# Designing a minibinder against a tail assembly chaperone

The target is a tail assembly chaperone from unclassified Caudoviricetes.

Target sequence: MTTKSLFSAFKTDANAETHGVWIPFQEANIEVLIARAGGRNHGYLRAESAIAAEHMDRLENMPPEEFAALLAPAYAKHIVLDIRGEGFVGEDGQPMQATPEVITELLVALPDFFDMIRYVAKNRAVFQKAKEDAIAGN

Starting binder: MSLAEYFKEALAEAKSKDKEEAIKAFKALLQRFFDEYKDSNPNIRDLYDLFMDTFTYAVENGFDFD

The predicted pose of the binder on its target:
């Protein structure tokens, strides 16, 4: 039983932050291996900073679809590390592979799905040791 | 002055400040900047996060955006 404290509230697992935690998306019958969008995920932070450096003058007034398209490749490479489950099929019902290219296209095509992933990836609690112990992923 | 210009100016000033103080100062600037048009920009939440993450990362790692 974990008592509320400074460490239980804020300490995270660096391995979970970079290698991800399997998160169920029960409504789609899939699981997604999600790394942290922040913290010690330095690969993501570098990719995000590169996007900012290249596009900073445009970001303030950028349409939401375009902004999501900029973020999607960085998420596909550093955050959405794998997808599994019977629901992981295309609109035609055909199997898909969890490659960065496929995942990028999915995040752009399904903005509500991408929003949910961003919410999870930014949630400190997902990457705490107690959460990791409960849902160990591959 | 654009958000990009505020970012670059704040980052330049951060070189003469404590890192934690610089991050807090930029956060206050960013919150004030977005308060006026919070509901008129559909990207506001994601923009806030991107600028905060990028500023924090730049301060901690010494990156320049010029």
């Amino acid at each position: 039983m974990t008592t509320k404290s400074l460490f239980s509230a804020f300490k995270t697992d660096a391995n979970a932050e970079t290698h991800g935690v399997w998160i169920p998306f029960q409504e789609a019958n899939i699981e997604v291996l999600i790394a942290r969008a922040g913290g010690r995920n330095h690969g993501y932070l570098r990719a995000e900073s590169a996007i900012a450096a290249e596009h900073m003058d445009r970001l303030e007034n950028m349409p939401p679809e375009e902004f999501a398209a900029l973020l999607a490749p960085a998420y596909a490479k550093h955050i959405v590390l794998d997808i599994r489950g019977e629901g992981f099929v295309g609109e035609d019902g055909q199997p898909m592979q969890a490659t960065p290219e496929v995942i990028t296209e999915l995040l752009v095509a399904l903005p509500d799905f991408f929003d949910m992933i961003r919410y999870v990836a930014k949630n400190r609690a997902v990457f705490q040791k107690a959460k990791e112990d409960a849902i160990a992923g591959n | 002055m654009s958000l990009a210009e505020y970012f670059k100016e704040a980052l330049a000033e951060a070189k003469s400040k404590d890192k934690e103080e610089a991050i807090k100062a930029f956060k206050a600037l960013l919150q004030r900047f977005f308060d006026e048009y919070k509901d008129s920009n559909p990207n506001i939440r994601d923009l806030y996060d991107l600028f905060m993450d990028t500023f924090t990362y730049a301060v901690e790692n010494g990156f320049d955006f010029d």

All structures and outcomes described here are computed predictions, and none has been measured in an experiment.

## Helix 3 and the loop before it

The predicted consequence of L50I with F51A is much weaker binding than for the starting design, which serves as the current lead. In the lead, binder L50 lies against target E48, A52, L59 and F67, and F51 covers target M56 and L59. The variant cannot be placed reliably on the target. Losing the aromatic ring plausibly hollows out a hydrophobic patch, though the two replacements cannot be separated.

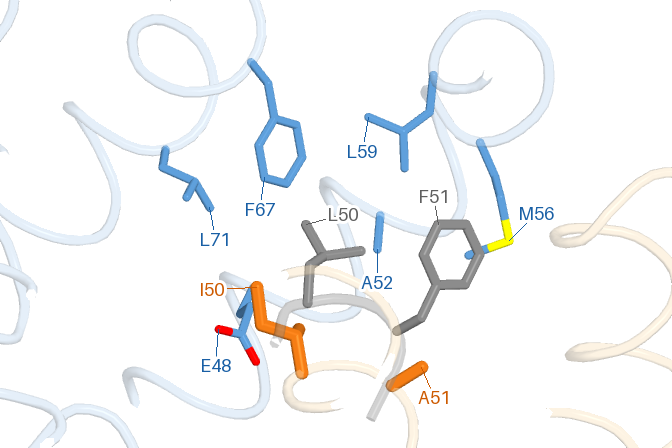
L50I and F51A near target E48, A52, M56, L59 and F67, with old side chains gray, new ones orange and target residues blue. Each close-up shows one of several predicted models, with close polar atoms joined by dashes; the discussion ignores those that don't recur across predictions.

Should N43L be made, recognition of the target is expected to stay about the same. Binder N43 hydrogen-bonds to the backbone of target M62 and touches P64 and F67. Leucine gives up the bond but keeps the nonpolar contacts, which may compensate. The lead is unchanged.

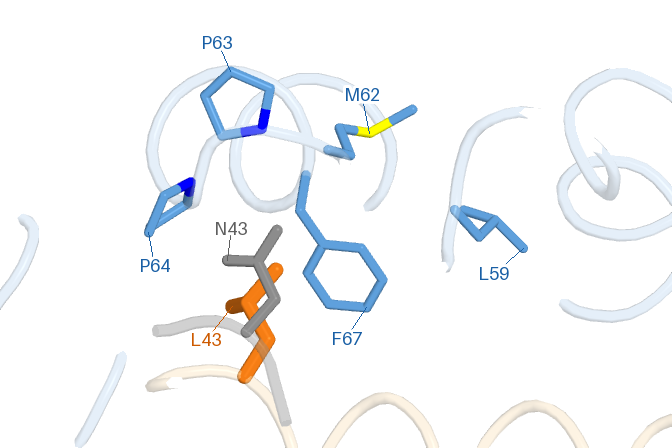
N43L beside target M62, P64 and F67.

Swap in T54M and Y57F, and the binder ends up weaker in the prediction. Binder T54 sits against target S49 and A52, whereas the longer methionine meets A52 and M56. Without its hydroxyl, residue 57 keeps target L45 but loses R46. Binder F65 also shifts from target M56 to S49. Either replacement could be responsible, and neither is kept.

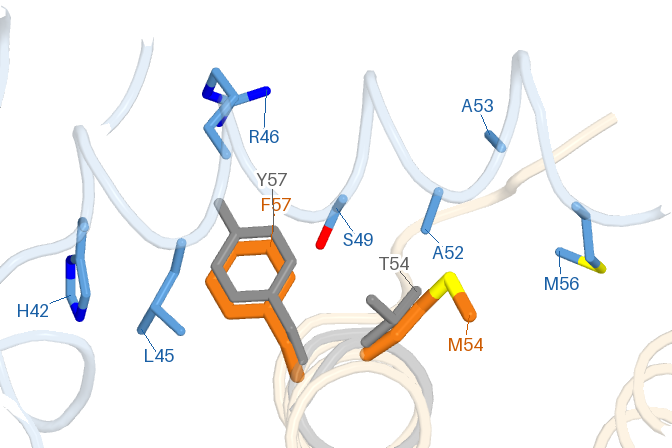
T54M and Y57F with target L45, R46, S49, A52 and M56.

## The central patch and its charged rim

So, the K8R and L50M variant versus the current lead: the variant is predicted to bind tighter. On binder helix 1, K8 only grazes target D57, while arginine forms a salt bridge with it. M50 keeps the leucine's partners and adds target I51, as might be expected of a longer, more flexible side chain. Elsewhere, binder L3 settles against target E60 and binder D46 pairs with target K122, though contacts with target P64 and L45 slip away. Credit cannot be divided, and both replacements enter the new lead.

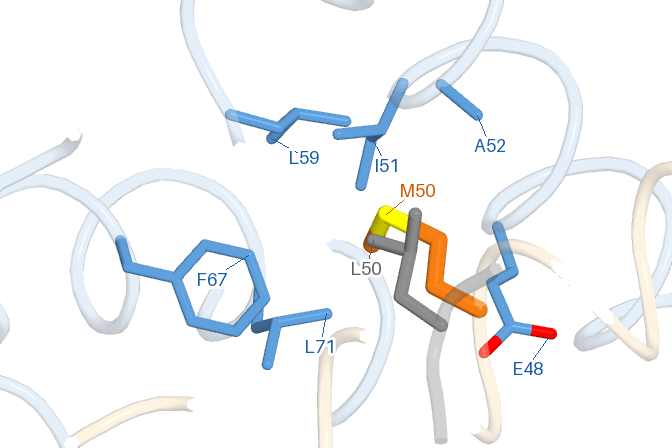
L50M among target E48, I51, A52, L59 and F67.

If D53F is introduced into the binder, modelled binding weakens sharply. Binder D53 touches target L45 and E48, despite sharing the glutamate's negative charge. Phenylalanine removes that apparent repulsion but keeps only L45, and binder L3 loses its side-chain contact with target E60. A large nonpolar ring seems a poor match for this partly polar site, so D53 stays.

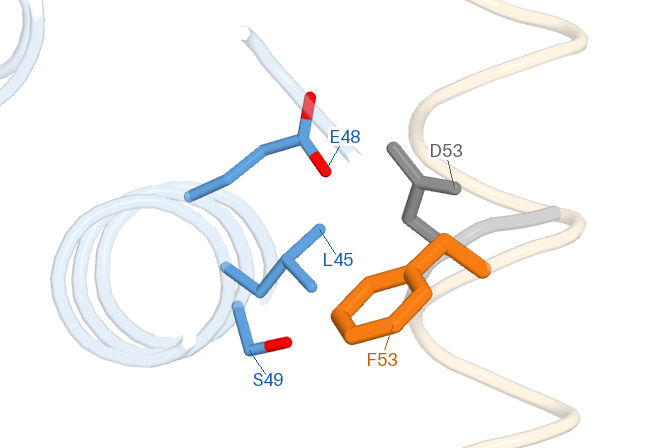
D53F next to target L45, E48 and S49.

## The loops around target E60

The computed consequence of P42F with Y57E is weakened binding. Binder F42 meets target P64 just as the proline does, but binder N41 and N43 lose their hydrogen bonds to the backbone of target E60 and M62. Proline may help hold this loop in shape. E57 forms no salt bridge with target R46, the tyrosine's partner, and only brushes L45. The pair is dropped.

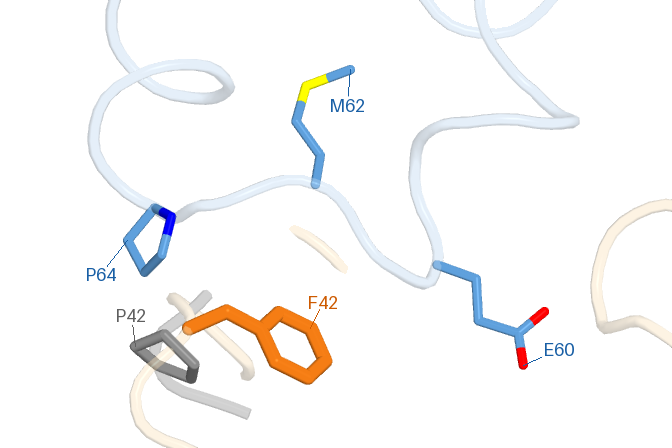
P42F near target E60, M62 and P64.

Should Y37S be made, predicted recognition of the target continues essentially unaltered. Binder Y37 rests against target E60 and hydrogen-bonds to it, while the short serine makes no lasting contact. That interaction therefore looks dispensable, but removing it gains nothing and the lead keeps Y37.

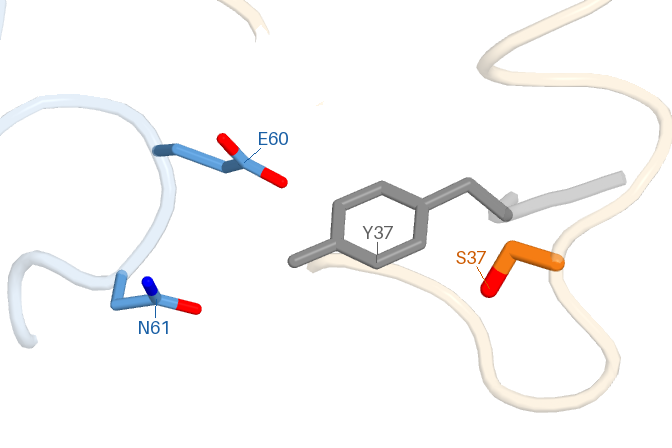
Y37S beside target E60 and N61.

Swap in F33Y and L47N, and the result is expected to be a far weaker binder. In the lead, F33 on helix 2 touches target E60, and L47 on helix 3 lies against target L59, E60 and F67. No trustworthy bound arrangement emerges for the variant. Burying a polar amide among nonpolar groups is a likely cost, although the added hydroxyl at 33 may contribute. Neither is carried forward.

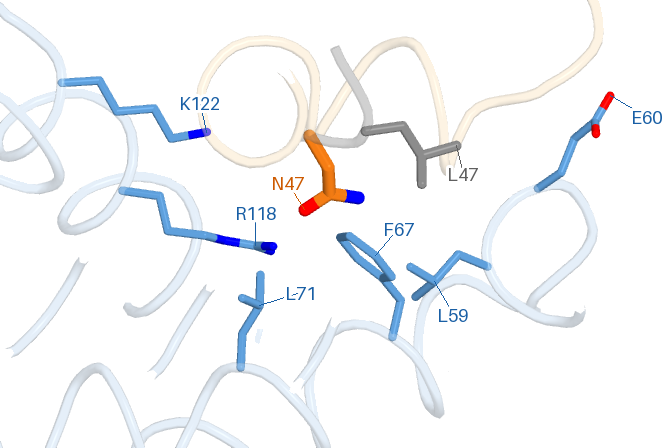
L47N laid onto the earlier design's pose, near target L59, E60 and F67.

## Helices 1 and 3 along the target's helical face

So, the S2P and D53S variant versus the current lead: predicted binding is much weaker. Binder residue 2 only skims target E60 as either serine or proline. S53 gains a hydrogen bond to target E48 but loses L45, while binder L3 and M50 lose side-chain contact with target E60 and I51, respectively. Relieving the like-charge pairing is evidently no guarantee of a gain, though the proline could be at fault. The lead stands.

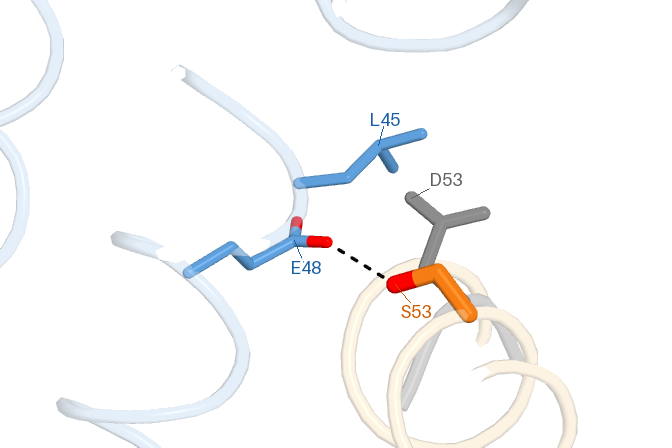
D53S with target L45 and E48.

If F7M and F51N are introduced, binding is predicted to fall steeply. Both binder phenylalanines cover target M56 in the lead, and F51 also reaches L59. The variant has no dependable placement on the target and is discarded. As with F51A, removing the ring at 51 accompanies a large loss, which suggests that it matters, although a second replacement is present each time.

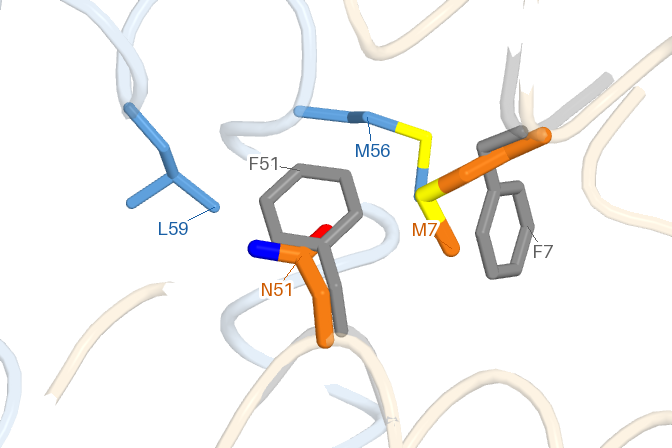
F51N and F7M laid onto the earlier design's pose, beside target M56 and L59.

The modelled consequence of D46E with Y57F is weaker binding. Binder D46 forms salt bridges with target R118 and K122 and touches F67 and L71. Glutamate has the same charge but retains only R118 and F67, so length may matter here. F57 again loses target R46 and now makes only glancing contact with S49. Both original residues remain.

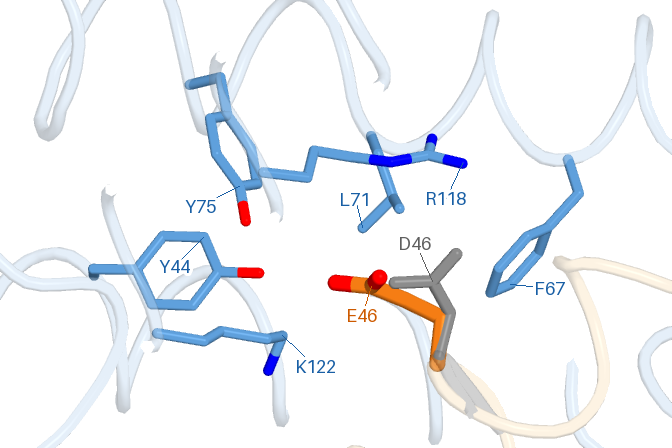
D46E among target F67, L71, R118 and K122.

Should L47V and T54Y be made, computed recognition of the target deteriorates greatly. The shorter binder V47 holds target L59 and F67 but loses E60. Y54 adds target A53 and M56 to the threonine's partners, yet binder F65 loses A53, and binder L3 and F33 come away from target E60. The bulky ring may prop the surfaces apart, or valine may underfill its site. The pair is not kept.

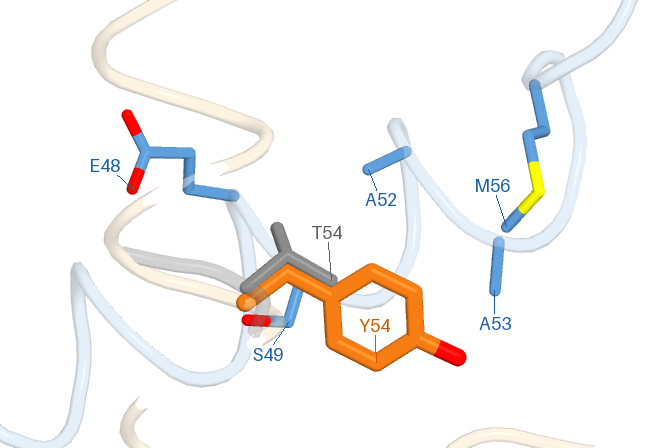
T54Y against target S49, A52, A53 and M56.

## Helix 1 and the binder's tail

Swap in F7K and D66P, and the binder ends up far weaker in the model. Binder F7 lies on target M56 in the lead, while the terminal D66 has no persistent partner. The variant's position on the target is too uncertain to interpret. A charged lysine on a hydrophobic patch is the likelier cause, but the proline is not ruled out. The lead stays as it is.

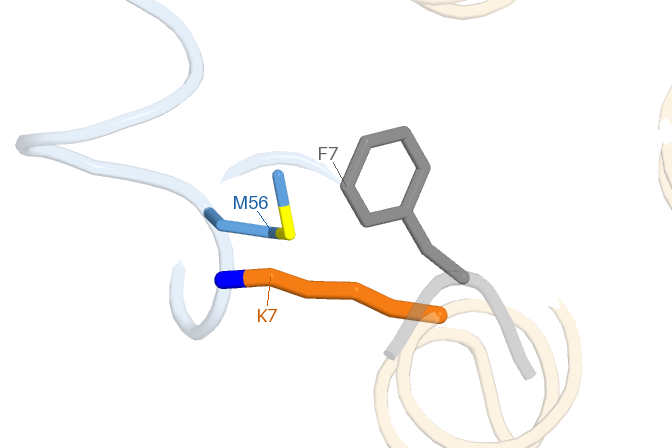
F7K laid onto the earlier design's pose, next to target M56.

So, the L3A variant versus the current lead: the variant is expected to bind more weakly. Binder residue 3 keeps its backbone hydrogen bond to target E60, but alanine loses the leucine's side-chain contact. Binder N41 and N43 also lose their bonds to the backbone of target E60 and M62, with N43 switching to P64. Leucine may help seat this whole corner, and it is retained.

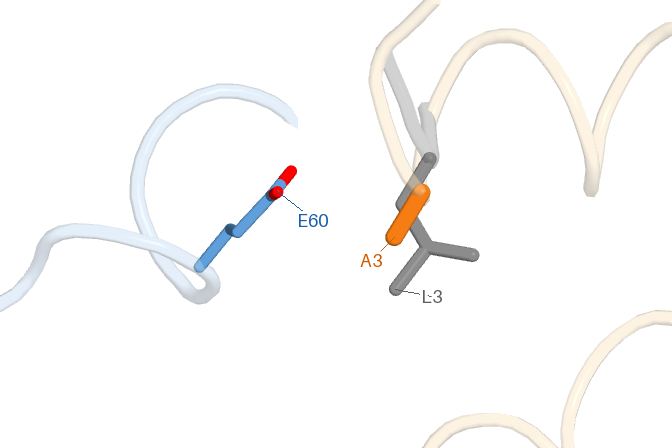
L3A beside target E60.

If F7Y and F65L are introduced, predicted binding weakens. Binder Y7 still covers target M56, whereas L65 loses the phenylalanine's contact with target A53 and finds no stable substitute. The smaller tail residue is the more visible explanation, though the new hydroxyl at 7 could also carry a cost. Neither is adopted.

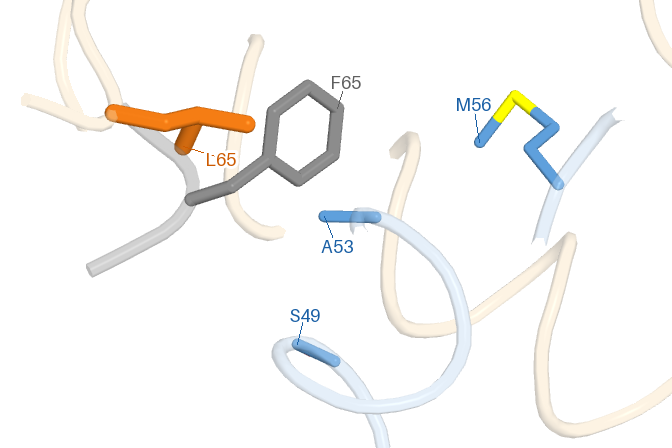
F65L near target S49, A53 and M56.

## Along helix 3 and back to helix 1

The predicted consequence of N43L with T54V is strengthened binding. Binder L43 trades the hydrogen bond to target M62 for contact with P64, keeping F67. Valine matches threonine's shape but has a methyl in place of the hydroxyl, and it adds target E48 to S49 and A52. Binder Y57 regains target L45 and binder F65 gains target S49 and A52, although M50 loses target I51 and A52. Since N43L alone is neutral in the starting design, T54V may drive the gain, but it is never tested alone. Both join the new lead.

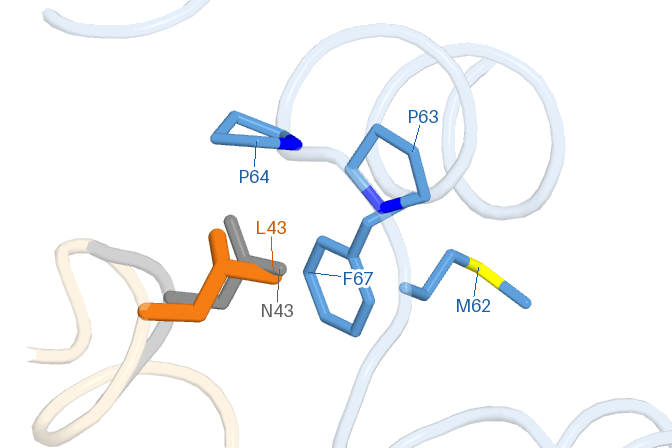
N43L with target M62, P63, P64 and F67.

Should L43I and D53N be made, recognition is expected to remain about level. Binder I43 adds target M62 to P64 and F67. N53 keeps target L45 and hydrogen-bonds to E48 and the backbone of A37, while binder Y37 loses target E60. Unlike phenylalanine or serine, asparagine preserves aspartate's size and shape, which may explain why it is tolerated. The lead does not change.

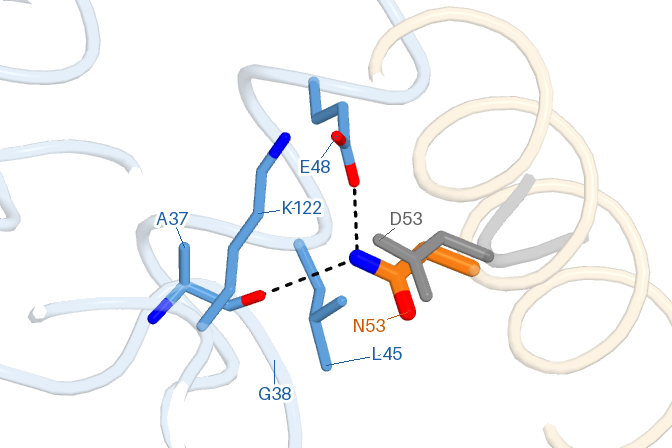
D53N near target A37, L45 and E48.

Swap in N61T and the binder ends up stronger in the prediction. Binder residue 61, on helix 3, has no sustained target contact before or after. Nearby binder F63 newly touches target S49, so the effect may be indirect, but the contacts do not establish a cause. N61T is carried into the lead.

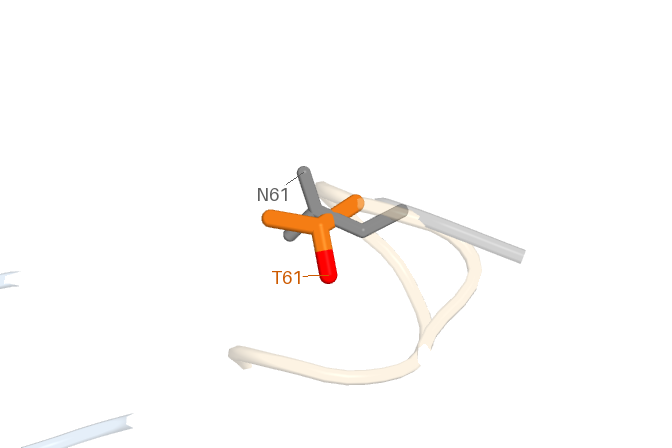
N61T, with no target residue close enough to be drawn.

So, the L3V variant versus the current lead: computed binding is weaker. Like alanine, valine keeps the backbone hydrogen bond to target E60 but loses the side-chain contact. Leucine's reach appears to matter, and L3 stays.

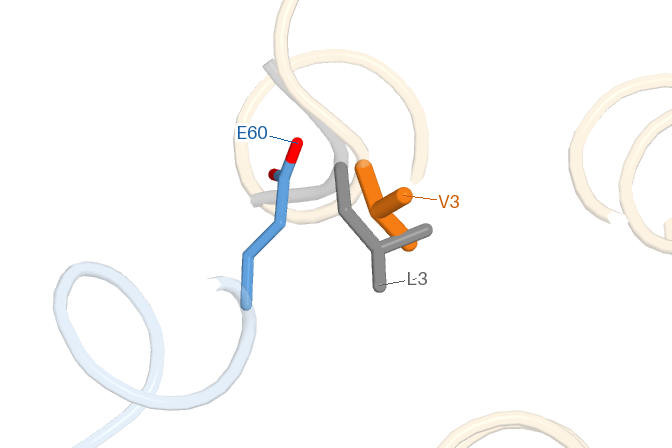
L3V beside target E60.

## What the target wants from a binder

The best design carries K8R, N43L, L50M, T54V and N61T. It is predicted to bind far better than the starting design, and its modelled interface is a confident one.

Final binder: MSLAEYFREALAEAKSKDKEEAIKAFKALLQRFFDEYKDSNPLIRDLYDMFMDVFTYAVETGFDFD

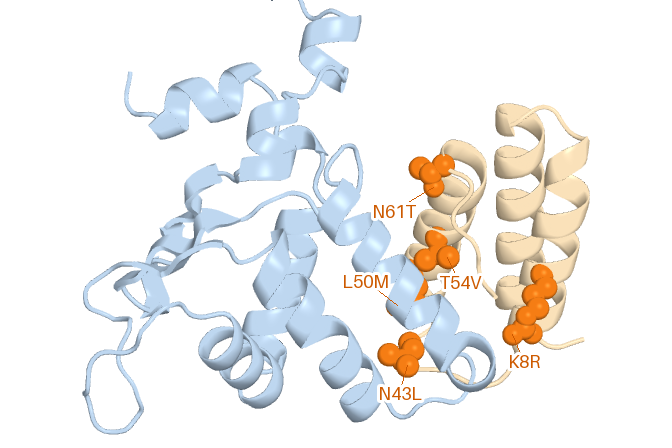
The final complex, with the target pale blue, the binder pale orange and side chains that differ from the start as orange spheres.

The predictions favor a hydrophobic center over target M56, L59 and F67, supplied by binder F7, L47, M50 and F51. Variants that shrink residue 47 or 51, or put a charge at 7, fare very poorly, although all include a second replacement. Against target S49 and A52, the preferred residue at binder position 54 appears to be a compact valine rather than methionine or tyrosine. Binder Y57 and F65 extend the interface over target L45, R46 and A53, and no variant replacing either matches its lead.

At the rim, the favored design pairs binder R8 with target D57, binder D46 with target R118, and binder D49 with target K122, though position 49 is never varied. Binder position 53 seems to need the shape of aspartate or asparagine beside target E48, and an aromatic ring is best avoided there. Target E60 is best met by a full-length leucine at binder position 3. Binder positions 37 and 43 are more forgiving, and threonine is favored at 61 despite lying outside the direct contacts.